# Minibinder mutations against a DUF3211 domain-containing protein

The target is a DUF3211 domain-containing protein from an unclassified Sulfolobus.

Target sequence: MRNRETEYQLFEVINVKPLIVKFSVKDENITLMFYLIPNLVRIEKDQVVSVVSSAIFSVFSDKPRFDDMCDPRKFINKTPIIPEITTIDEGGTEIRVNDKKIIKIKAKITNINVYSDLRDNLGNPCVNVSWIQSINVE

Starting binder sequence: MPPRPLKLEVVSLKTDPDTGDVTVKLRLTYIDPDGEIRTVTSLATVRPDDSDDDAIQFDFDLDD

Structure prediction before any mutation:
Amino acid sequence: MRNRETEYQLFEVINVKPLIVKFSVKDENITLMFYLIPNLVRIEKDQVVSVVSSAIFSVFSDKPRFDDMCDPRKFINKTPIIPEITTIDEGGTEIRVNDKKIIKIKAKITNINVYSDLRDNLGNPCVNVSWIQSINVE
Amino acid sequence: MPPRPLKLEVVSLKTDPDTGDVTVKLRLTYIDPDGEIRTVTSLATVRPDDSDDDAIQFDFDLDD
Repeated sequence: MRNRETEYQLFEVINVKPLIVKFSVKDENITLMFYLIPNLVRIEKDQVVSVVSSAIFSVFSDKPRFDDMCDPRKFINKTPIIPEITTIDEGGTEIRVNDKKIIKIKAKITNINVYSDLRDNLGNPCVNVSWIQSINVE
Repeated sequence: MPPRPLKLEVVSLKTDPDTGDVTVKLRLTYIDPDGEIRTVTSLATVRPDDSDDDAIQFDFDLDD
């Protein structure tokens, strides 16, 4: 920890379960798997638990195709498609703090921007995901 | 014929206790064009300073 005035807690990740959503863009069906990764855990002055987390996701299309590679610099000149999403599994990550307290963190995806003319190495579309976190202390 | 994904897993998390950076090992199981089941692993590093709303789209390289 670089900030000694902040009391970050020891924790152990018990379980990582992906948030799984599905959506369609034109006749292409896409599954997105989203992993919520805790970086830092702290307990605030009033015993409120705070978790700083990062997110990694993968995208799998039923109609992969090759095109220009995903490049955030290309997003400026492109209009994304914003699909309706269906949640298949809420997922979540379980952590144990200080060998005692069990905390579950979950993500909710609030928006997906699809750049259908940009593709990754597997031919899946390039997407941008907006999300929020919730924390449940057990 | 493009590869068909079967399973994506987080295999391990390695946290740097000094920075809070986490190296995530991801494993993709897929069916290759010949119908064989294959696996590939890759690493991603996520940092607490990347706390903005941007999630990272992970891109597997199946080039052997």

Nothing here has been assayed; all structures and effects on binding are a model's predictions.

## Round 1: R47Q and Q57I

When it comes to R47Q and Q57I, predicted binding gets far worse than for the starting design, which remains the incumbent. Binder loop residue 47 keeps its backbone hydrogen bond to target S54. Binder Q57, also in a loop, lies against target F57, V59 and C126 and hydrogen-bonds to the backbone of target P125 and V127. Isoleucine has no polar side-chain group and retains only target F57, while binder F58 loses its backbone pairing with that residue. Q57I therefore looks the likelier cause.

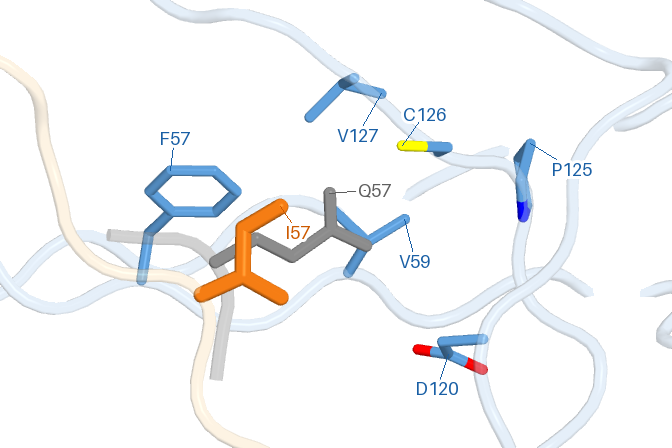
Q57I, with the old side chain in gray, the new one in orange and target residues, including F57, V59, P125, C126 and V127, in blue. Dashes in these pictures mark polar contacts in a single prediction; a bond that most other predictions lack is treated as absent in the text.

## Round 2: D18N and D54Q

Predicted affinity after D18N and D54Q: about unchanged. Both mutations remove a negative charge from a binder loop. Position 18 has no lasting contact either way, and position 54 trades a faint touch on target N128 and W131 for one on target A55. Neither charge seems important, and the incumbent stays.

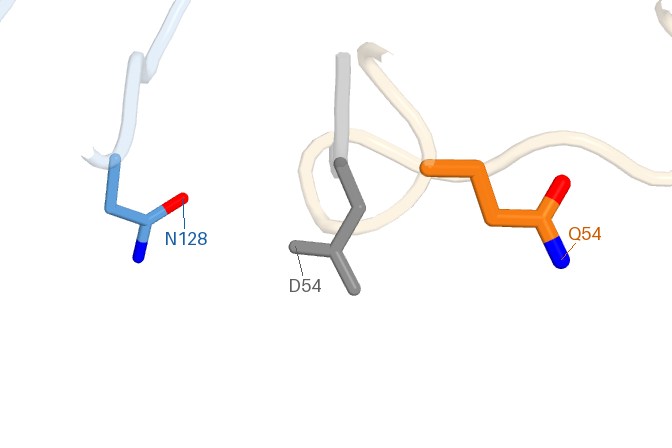
D54Q beside target N128.

## Round 3: L8K and Q57R

Status of L8K with Q57R: predicted affinity greatly diminished versus the incumbent. Binder L8, on the first strand, rests on the rings of target Y35 and F60, and binder Q57 sits against target F57 and V59. Putting positive charges on these nonpolar surfaces is plausibly costly, but the variant cannot be placed reliably, so its contacts are unknown. Both mutations are dropped.

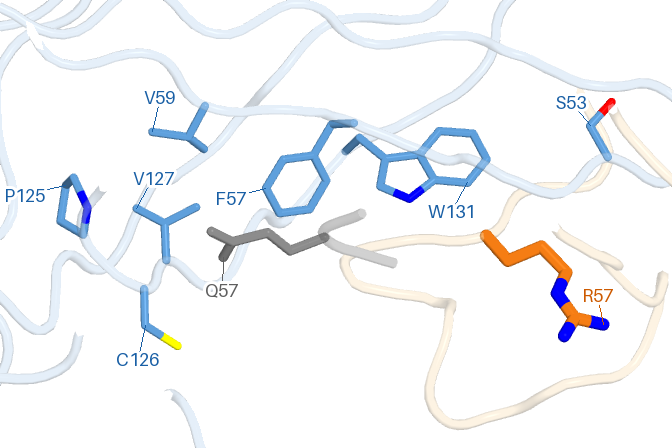
Q57R laid onto the incumbent's pose, near target F57, V59, C126 and W131.

## Round 4: L8Y and D59G

L8Y and D59G are predicted to render the binder less potent at binding the target. Binder Y8 keeps the backbone hydrogen bond to target Y35 but no longer rests against it, lying on target M33, S58 and F60. In the binder's last loop, D59 contacts target D120 and hydrogen-bonds to target N121. Glycine removes the closeness of like charges at target D120, but gives up those contacts and adds flexibility. Either mutation could be responsible, and neither is kept.

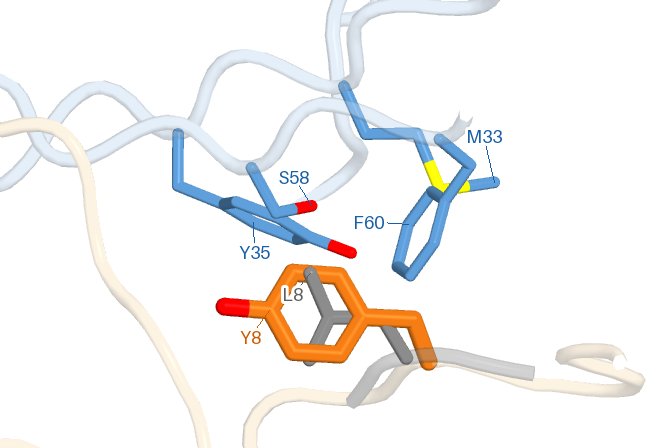
L8Y among target M33, Y35, S58 and F60.

## Round 5: D21E, V24A and F60S

Computed for D21E, V24A and F60S: much weaker binding. On the incumbent's second strand, D21 grazes target N39 and V24 leans on target I37. Binder F60, in the last loop, only brushes target S58, N121 and L122. Shrinking two hydrophobic side chains may undermine the interface or the binder's own fold, though there is no dependable pose to show which. The incumbent stands.

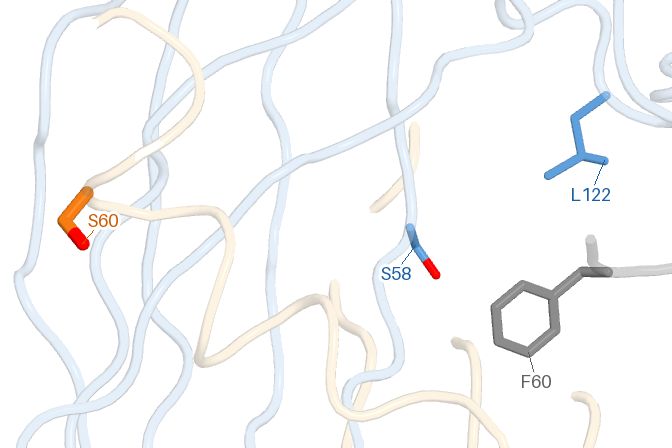
Binder F60S laid onto the incumbent's pose, near target S58 and L122.

## Round 6: L13Q and L62F

With L13Q and L62F, modelled binding gets far worse. Binder L13, on the first strand, covers target V13 and I37, whereas glutamine reaches only V13. Binder F62, in the tail, keeps leucine's contact with target L122 and adds target F60, and binder V10 picks up target V16. A polar group on a hydrophobic patch may outweigh these gains, although the bulkier tail could also hurt. The pair is discarded.

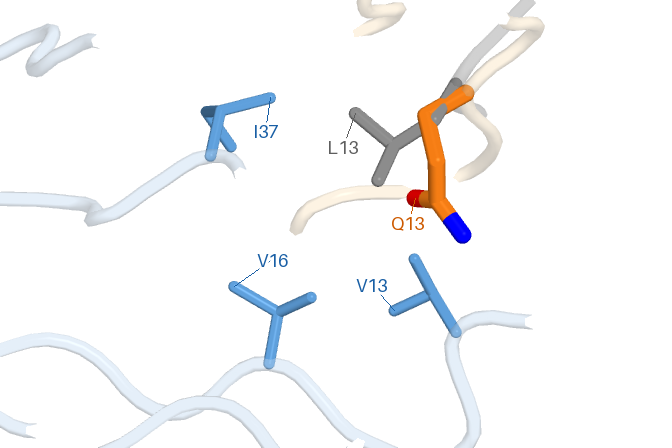
L13Q with target V13, V16 and I37.

## Round 7: L8V and V22N

Expected affinity after L8V and V22N: sharply reduced. Valine shortens the binder side chain that meets target Y35 and F60. Asparagine replaces a nonpolar second-strand residue lying against target I37 and N39. Poorer hydrophobic packing is a reasonable guess, but the variant's placement is too uncertain to confirm it. Neither mutation is carried forward.

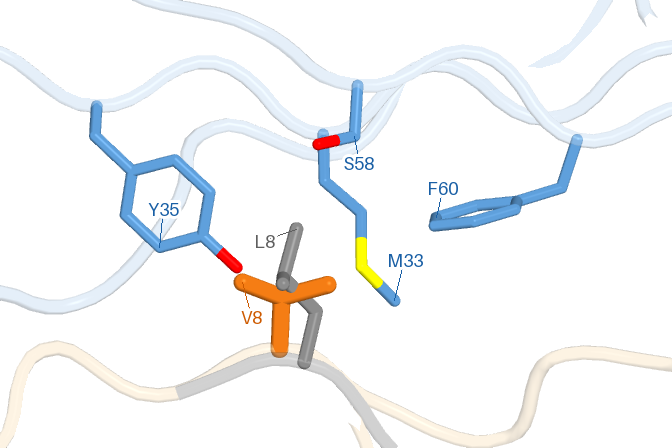
L8V with target M33, Y35, S58 and F60.

## Round 8: L8V and D61S

Status of L8V with D61S: predicted affinity diminished versus the incumbent, which stays. Binder V8 still meets target Y35 and F60, keeps its backbone hydrogen bond and adds target M33. Binder loop residue 61 loses only a marginal touch on target N121. The contacts do not explain the decline. It is milder than in round 7, which suggests that V22N does harm of its own.

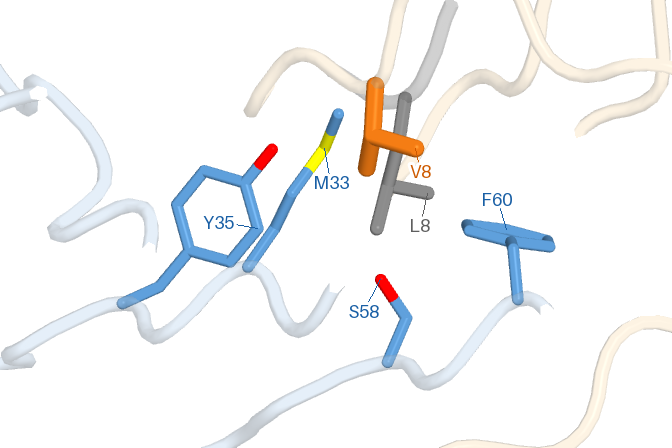
L8V facing target M33, Y35, S58 and F60.

## Round 9: P2M and Q57H

P2M and Q57H render the binder more potent in predicted binding, and the variant becomes the incumbent. Near the binder's N-terminus, P2 reaches only target P64, while the longer, flexible methionine extends across target P64, R65 and F66.

Binder H57 stays against target F57 and C126, loses target V59, and exchanges glutamine's hydrogen bonds for one to target D120. Unlike isoleucine, histidine offers both a flat ring and polar nitrogens. Nearby, binder I56 now meets target I56, and binder F58 gains a backbone hydrogen bond to target S58. Either mutation, or both, may supply the gain.

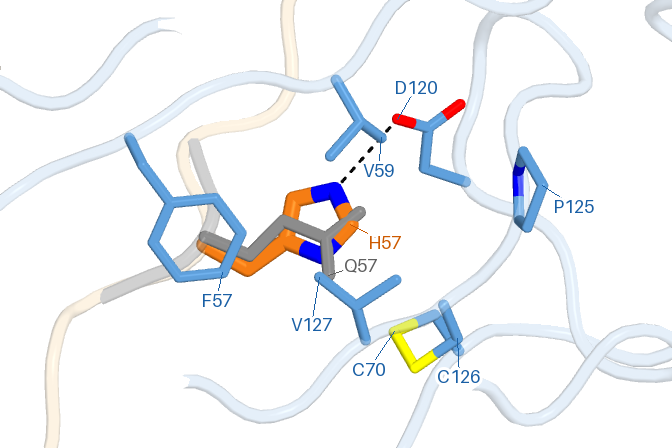
Q57H among target F57, V59, D120 and C126.

## Round 10: T15R and A55P

Computed for T15R and A55P: weaker binding to the target. Binder T15, on the first strand, hardly reaches target N39, whereas arginine hydrogen-bonds to that residue's backbone and lies on target F11. At binder loop position 55, proline keeps target F34, A55 and F57 and adds target V129 and W131. Binder V24 and V46 gain target I56, while binder H57 loses target C126. Contacts mostly grow, so they give no clear reason for the result. The incumbent is unchanged.

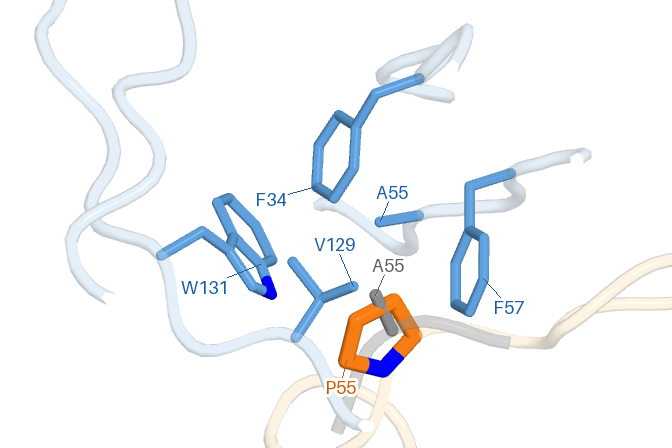
Binder A55P with target F34, A55, F57, V129 and W131.

## Round 11: T15R and S51A

Now, when it comes to T15R with S51A, predicted binding gets worse. Binder R15 again reaches target F11 and N39. Binder loop residue 51, previously without a stable contact, skims target N39, V52, S53 and S54 as alanine, and binder V22 loses target N39. T15R is common to this round and the previous one, making it the main suspect, perhaps through its bulk or charge. The incumbent holds.

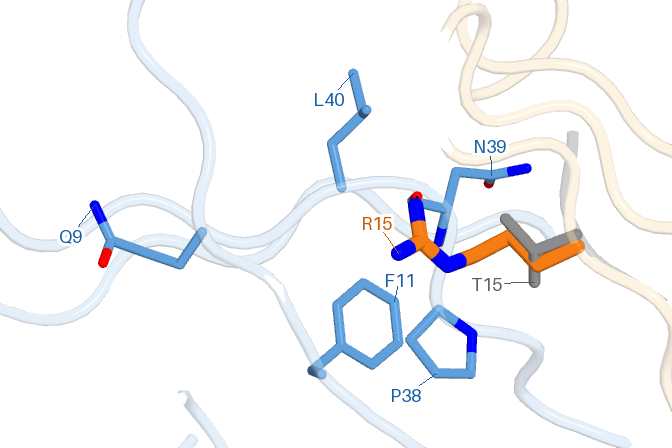
T15R near target F11, P38, N39 and L40.

## Round 12: L8H and D61S

Modelled affinity after L8H and D61S: reduced. Binder H8 keeps leucine's contacts with target M33, Y35 and F60 and adds hydrogen bonds to target Y35 and S58. Binder S61 lets go of target N121, and binder F58 loses its backbone bond to target S58. The new bonds may not repay the cost of burying a polar ring. However, D61S also features in the decline of round 8 and cannot be cleared. Both are dropped.

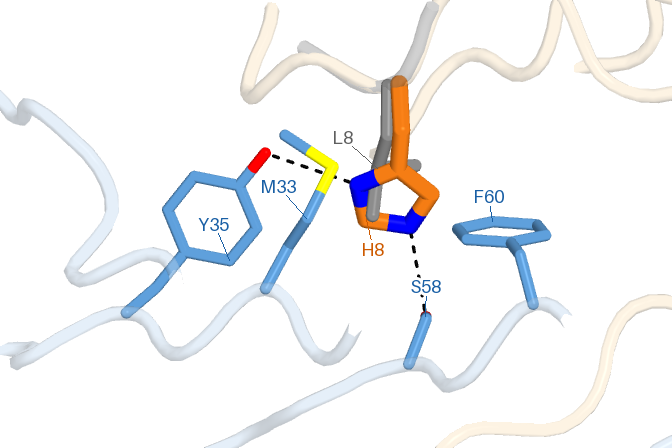
L8H among target M33, Y35, S58 and F60.

## Round 13: P5A and R47H

Status of P5A with R47H: predicted affinity improved over the incumbent, so both are carried forward. Binder residue 5, on the first strand, still rests on target F60, and binder residue 47 keeps its backbone bond to target S54. The differences lie elsewhere: binder R4 meets target D62, binder V24 and V46 meet target I56, and binder L8 leaves target M33. Removing a proline may let the strand settle better, but its effect is not separated from that of R47H.

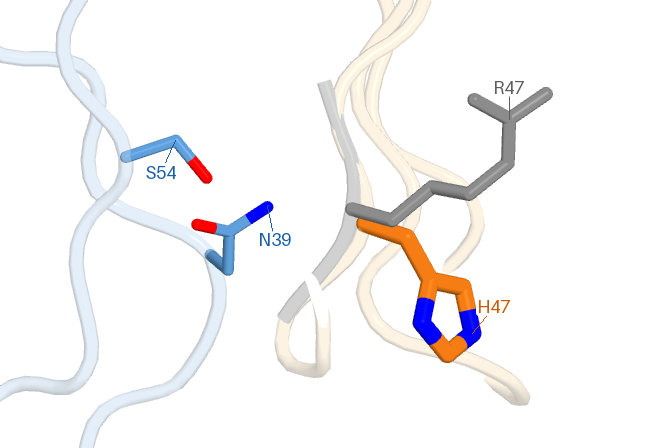
R47H beside target N39 and S54.

## Round 14: E9D, S51A and A55P

E9D, S51A and A55P are predicted to make the binder more potent at binding, and all three enter the incumbent. Binder residue 9, on the first strand, only grazes target Y35 before and after, and binder A51 gains light contact with target V52, S53 and S54.

Binder P55 keeps target F34, A55 and F57 and adds target W131. Having no amide hydrogen, proline cannot donate a backbone hydrogen bond, and alanine's pairing and packing with target V129 disappear. Binder H47 loses its bond to target S54, and binder H57 shifts from target C126 to V59. Proline's ring may suit the aromatic surroundings, though no variant isolates it. Since A55P and S51A each fare worse alongside T15R, on an earlier incumbent, suspicion of that arginine grows.

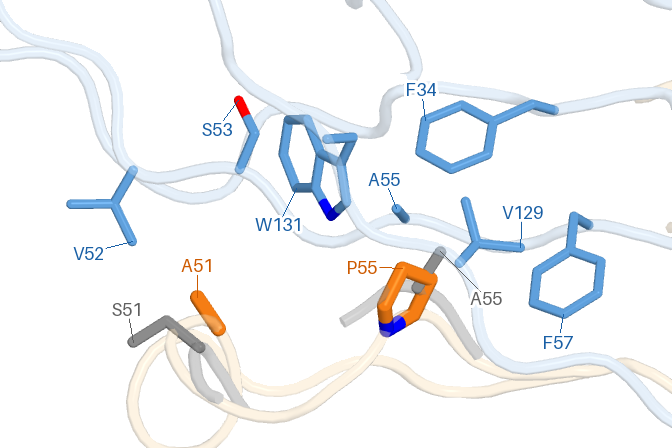
Binder A55P and S51A with target F34, V52, S53, F57 and W131.

## Round 15: D18Y, H47L and H57Y

Computed for D18Y, H47L and H57Y: weaker binding. Among these binder loop residues, Y18 loses aspartate's faint contact with target R2 and N3, and L47 regains the backbone bond to target S54. Binder Y57 keeps target F57, V59 and the hydrogen bond to target D120, which it now also presses against. Binder L8 loses contact with target S58. These modest shifts single out no cause, and none of the mutations is kept.

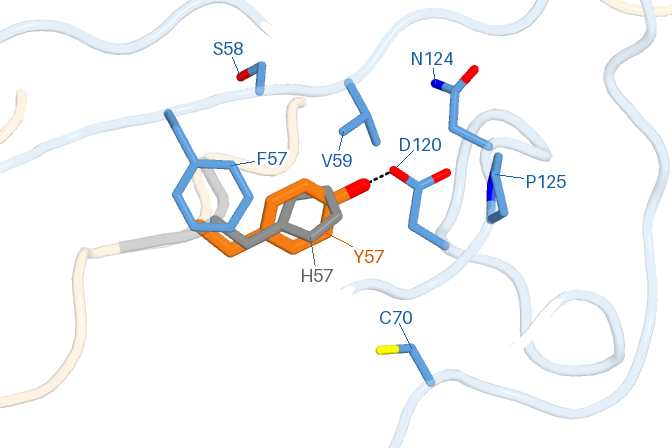
H57Y among target F57, V59, D120 and P125.

## Round 16: K7S and D21E

As for K7S and D21E, predicted binding stays about where it was. Binder K7, on the first strand, lies along target M33, while the shorter serine only brushes target M33 and F60. Binder residue 21 loses its slight touch on target N39. Both positions appear peripheral, and the incumbent is retained.

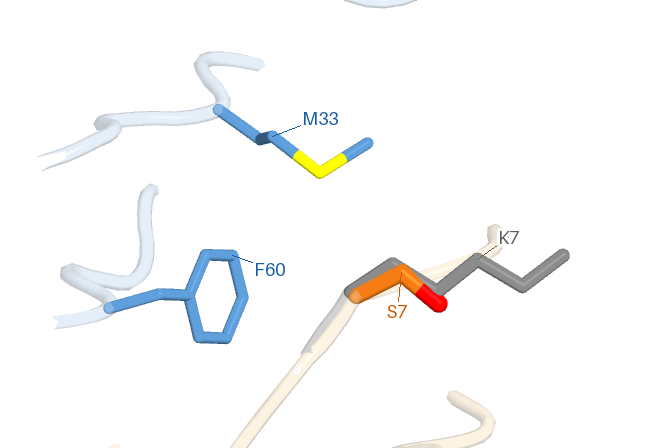
K7S near target M33 and F60.

## Round 17: L6Q, V24I and A51I

Predicted affinity after L6Q, V24I and A51I: reduced. Binder residue 6, on the first strand, remains at the fringe of target F60. Binder I24 keeps target I37 but loses target I56, and binder I51 has no persistent contact. Binder V46 also comes away from target I37 and I56, though binder R4 and P55 gain target P64 and V129, respectively. The larger side chains may lift the sheet off this hydrophobic patch. The variant is set aside.

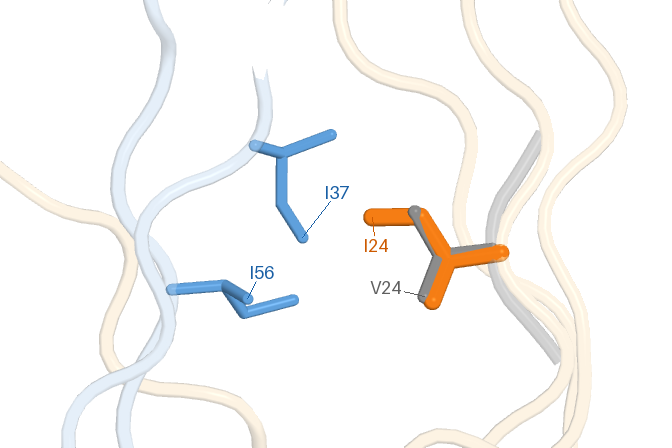
V24I with target I37 and I56.

## Round 18: K7D, P55A and D59Q

Status of K7D, P55A and D59Q: predicted affinity far below that of the incumbent, which stays. Binder D7 still meets target M33 despite its reversed charge. Returning binder position 55 to alanine gives up target W131. Binder Q59 removes the like charge beside target D120 and keeps the bond to the backbone of target N121, but loses the one to its side chain. Binder L8 also loses target S58. The large drop cannot be assigned to any one mutation.

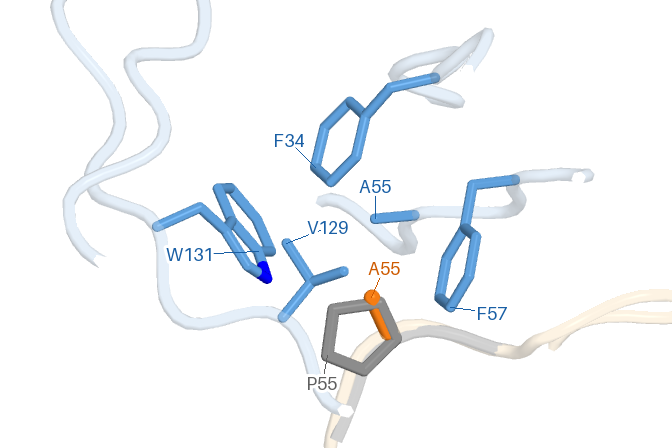
Binder P55A with target F34, A55, F57, V129 and W131.

## The final design

The best design overall is the incumbent from round 14, carrying P2M, P5A, E9D, R47H, S51A, A55P and Q57H. It is predicted to bind far better than the starting design, and its interface is modelled with confidence.

Final binder sequence: MMPRALKLDVVSLKTDPDTGDVTVKLRLTYIDPDGEIRTVTSLATVHPDDADDDPIHFDFDLDD

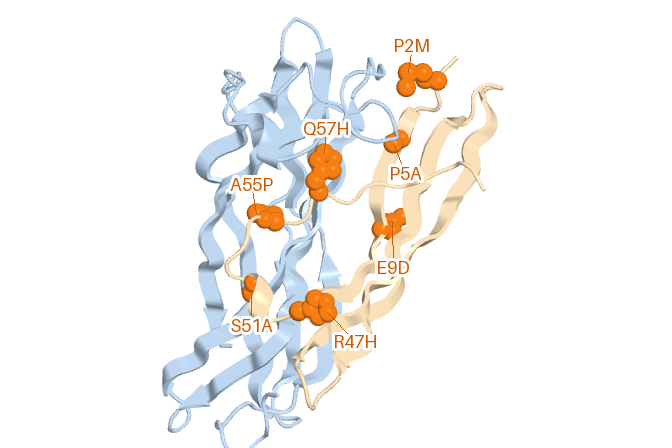
The whole final complex, with the target in pale blue, the binder in pale orange and side chains that differ from the start as orange spheres.

## What this target wants from a binder

The predictions favor a binder sheet with modestly sized aliphatic side chains: L8 on target Y35 and F60, L13 on target V13 and I37, and V22, V24 and V46 around target I37 and I56. Binder V10 and L28, never varied, extend this surface. A small residue at binder position 5 and a long nonpolar one at position 2, reaching target P64 to F66, accompany predicted gains.

In the binder's last loop, I56 and F58 pair their backbones with the target strand bearing A55 and F57. Around them, the favored binder residues are proline at 55 against the target's aromatic rings, histidine at 57 bonding to target D120, and aspartate at 59 bonding to target N121, despite the nearby like charge.

The predictions disfavor variants that replace binder L8 or D59, make positions 13 or 22 polar, resize V24, put arginine at 15, or put isoleucine, arginine or tyrosine at 57. Every variant combines mutations, so each of these preferences is an inference. Added contacts alone are a poor guide, as several variants gain them and are still predicted to bind more weakly.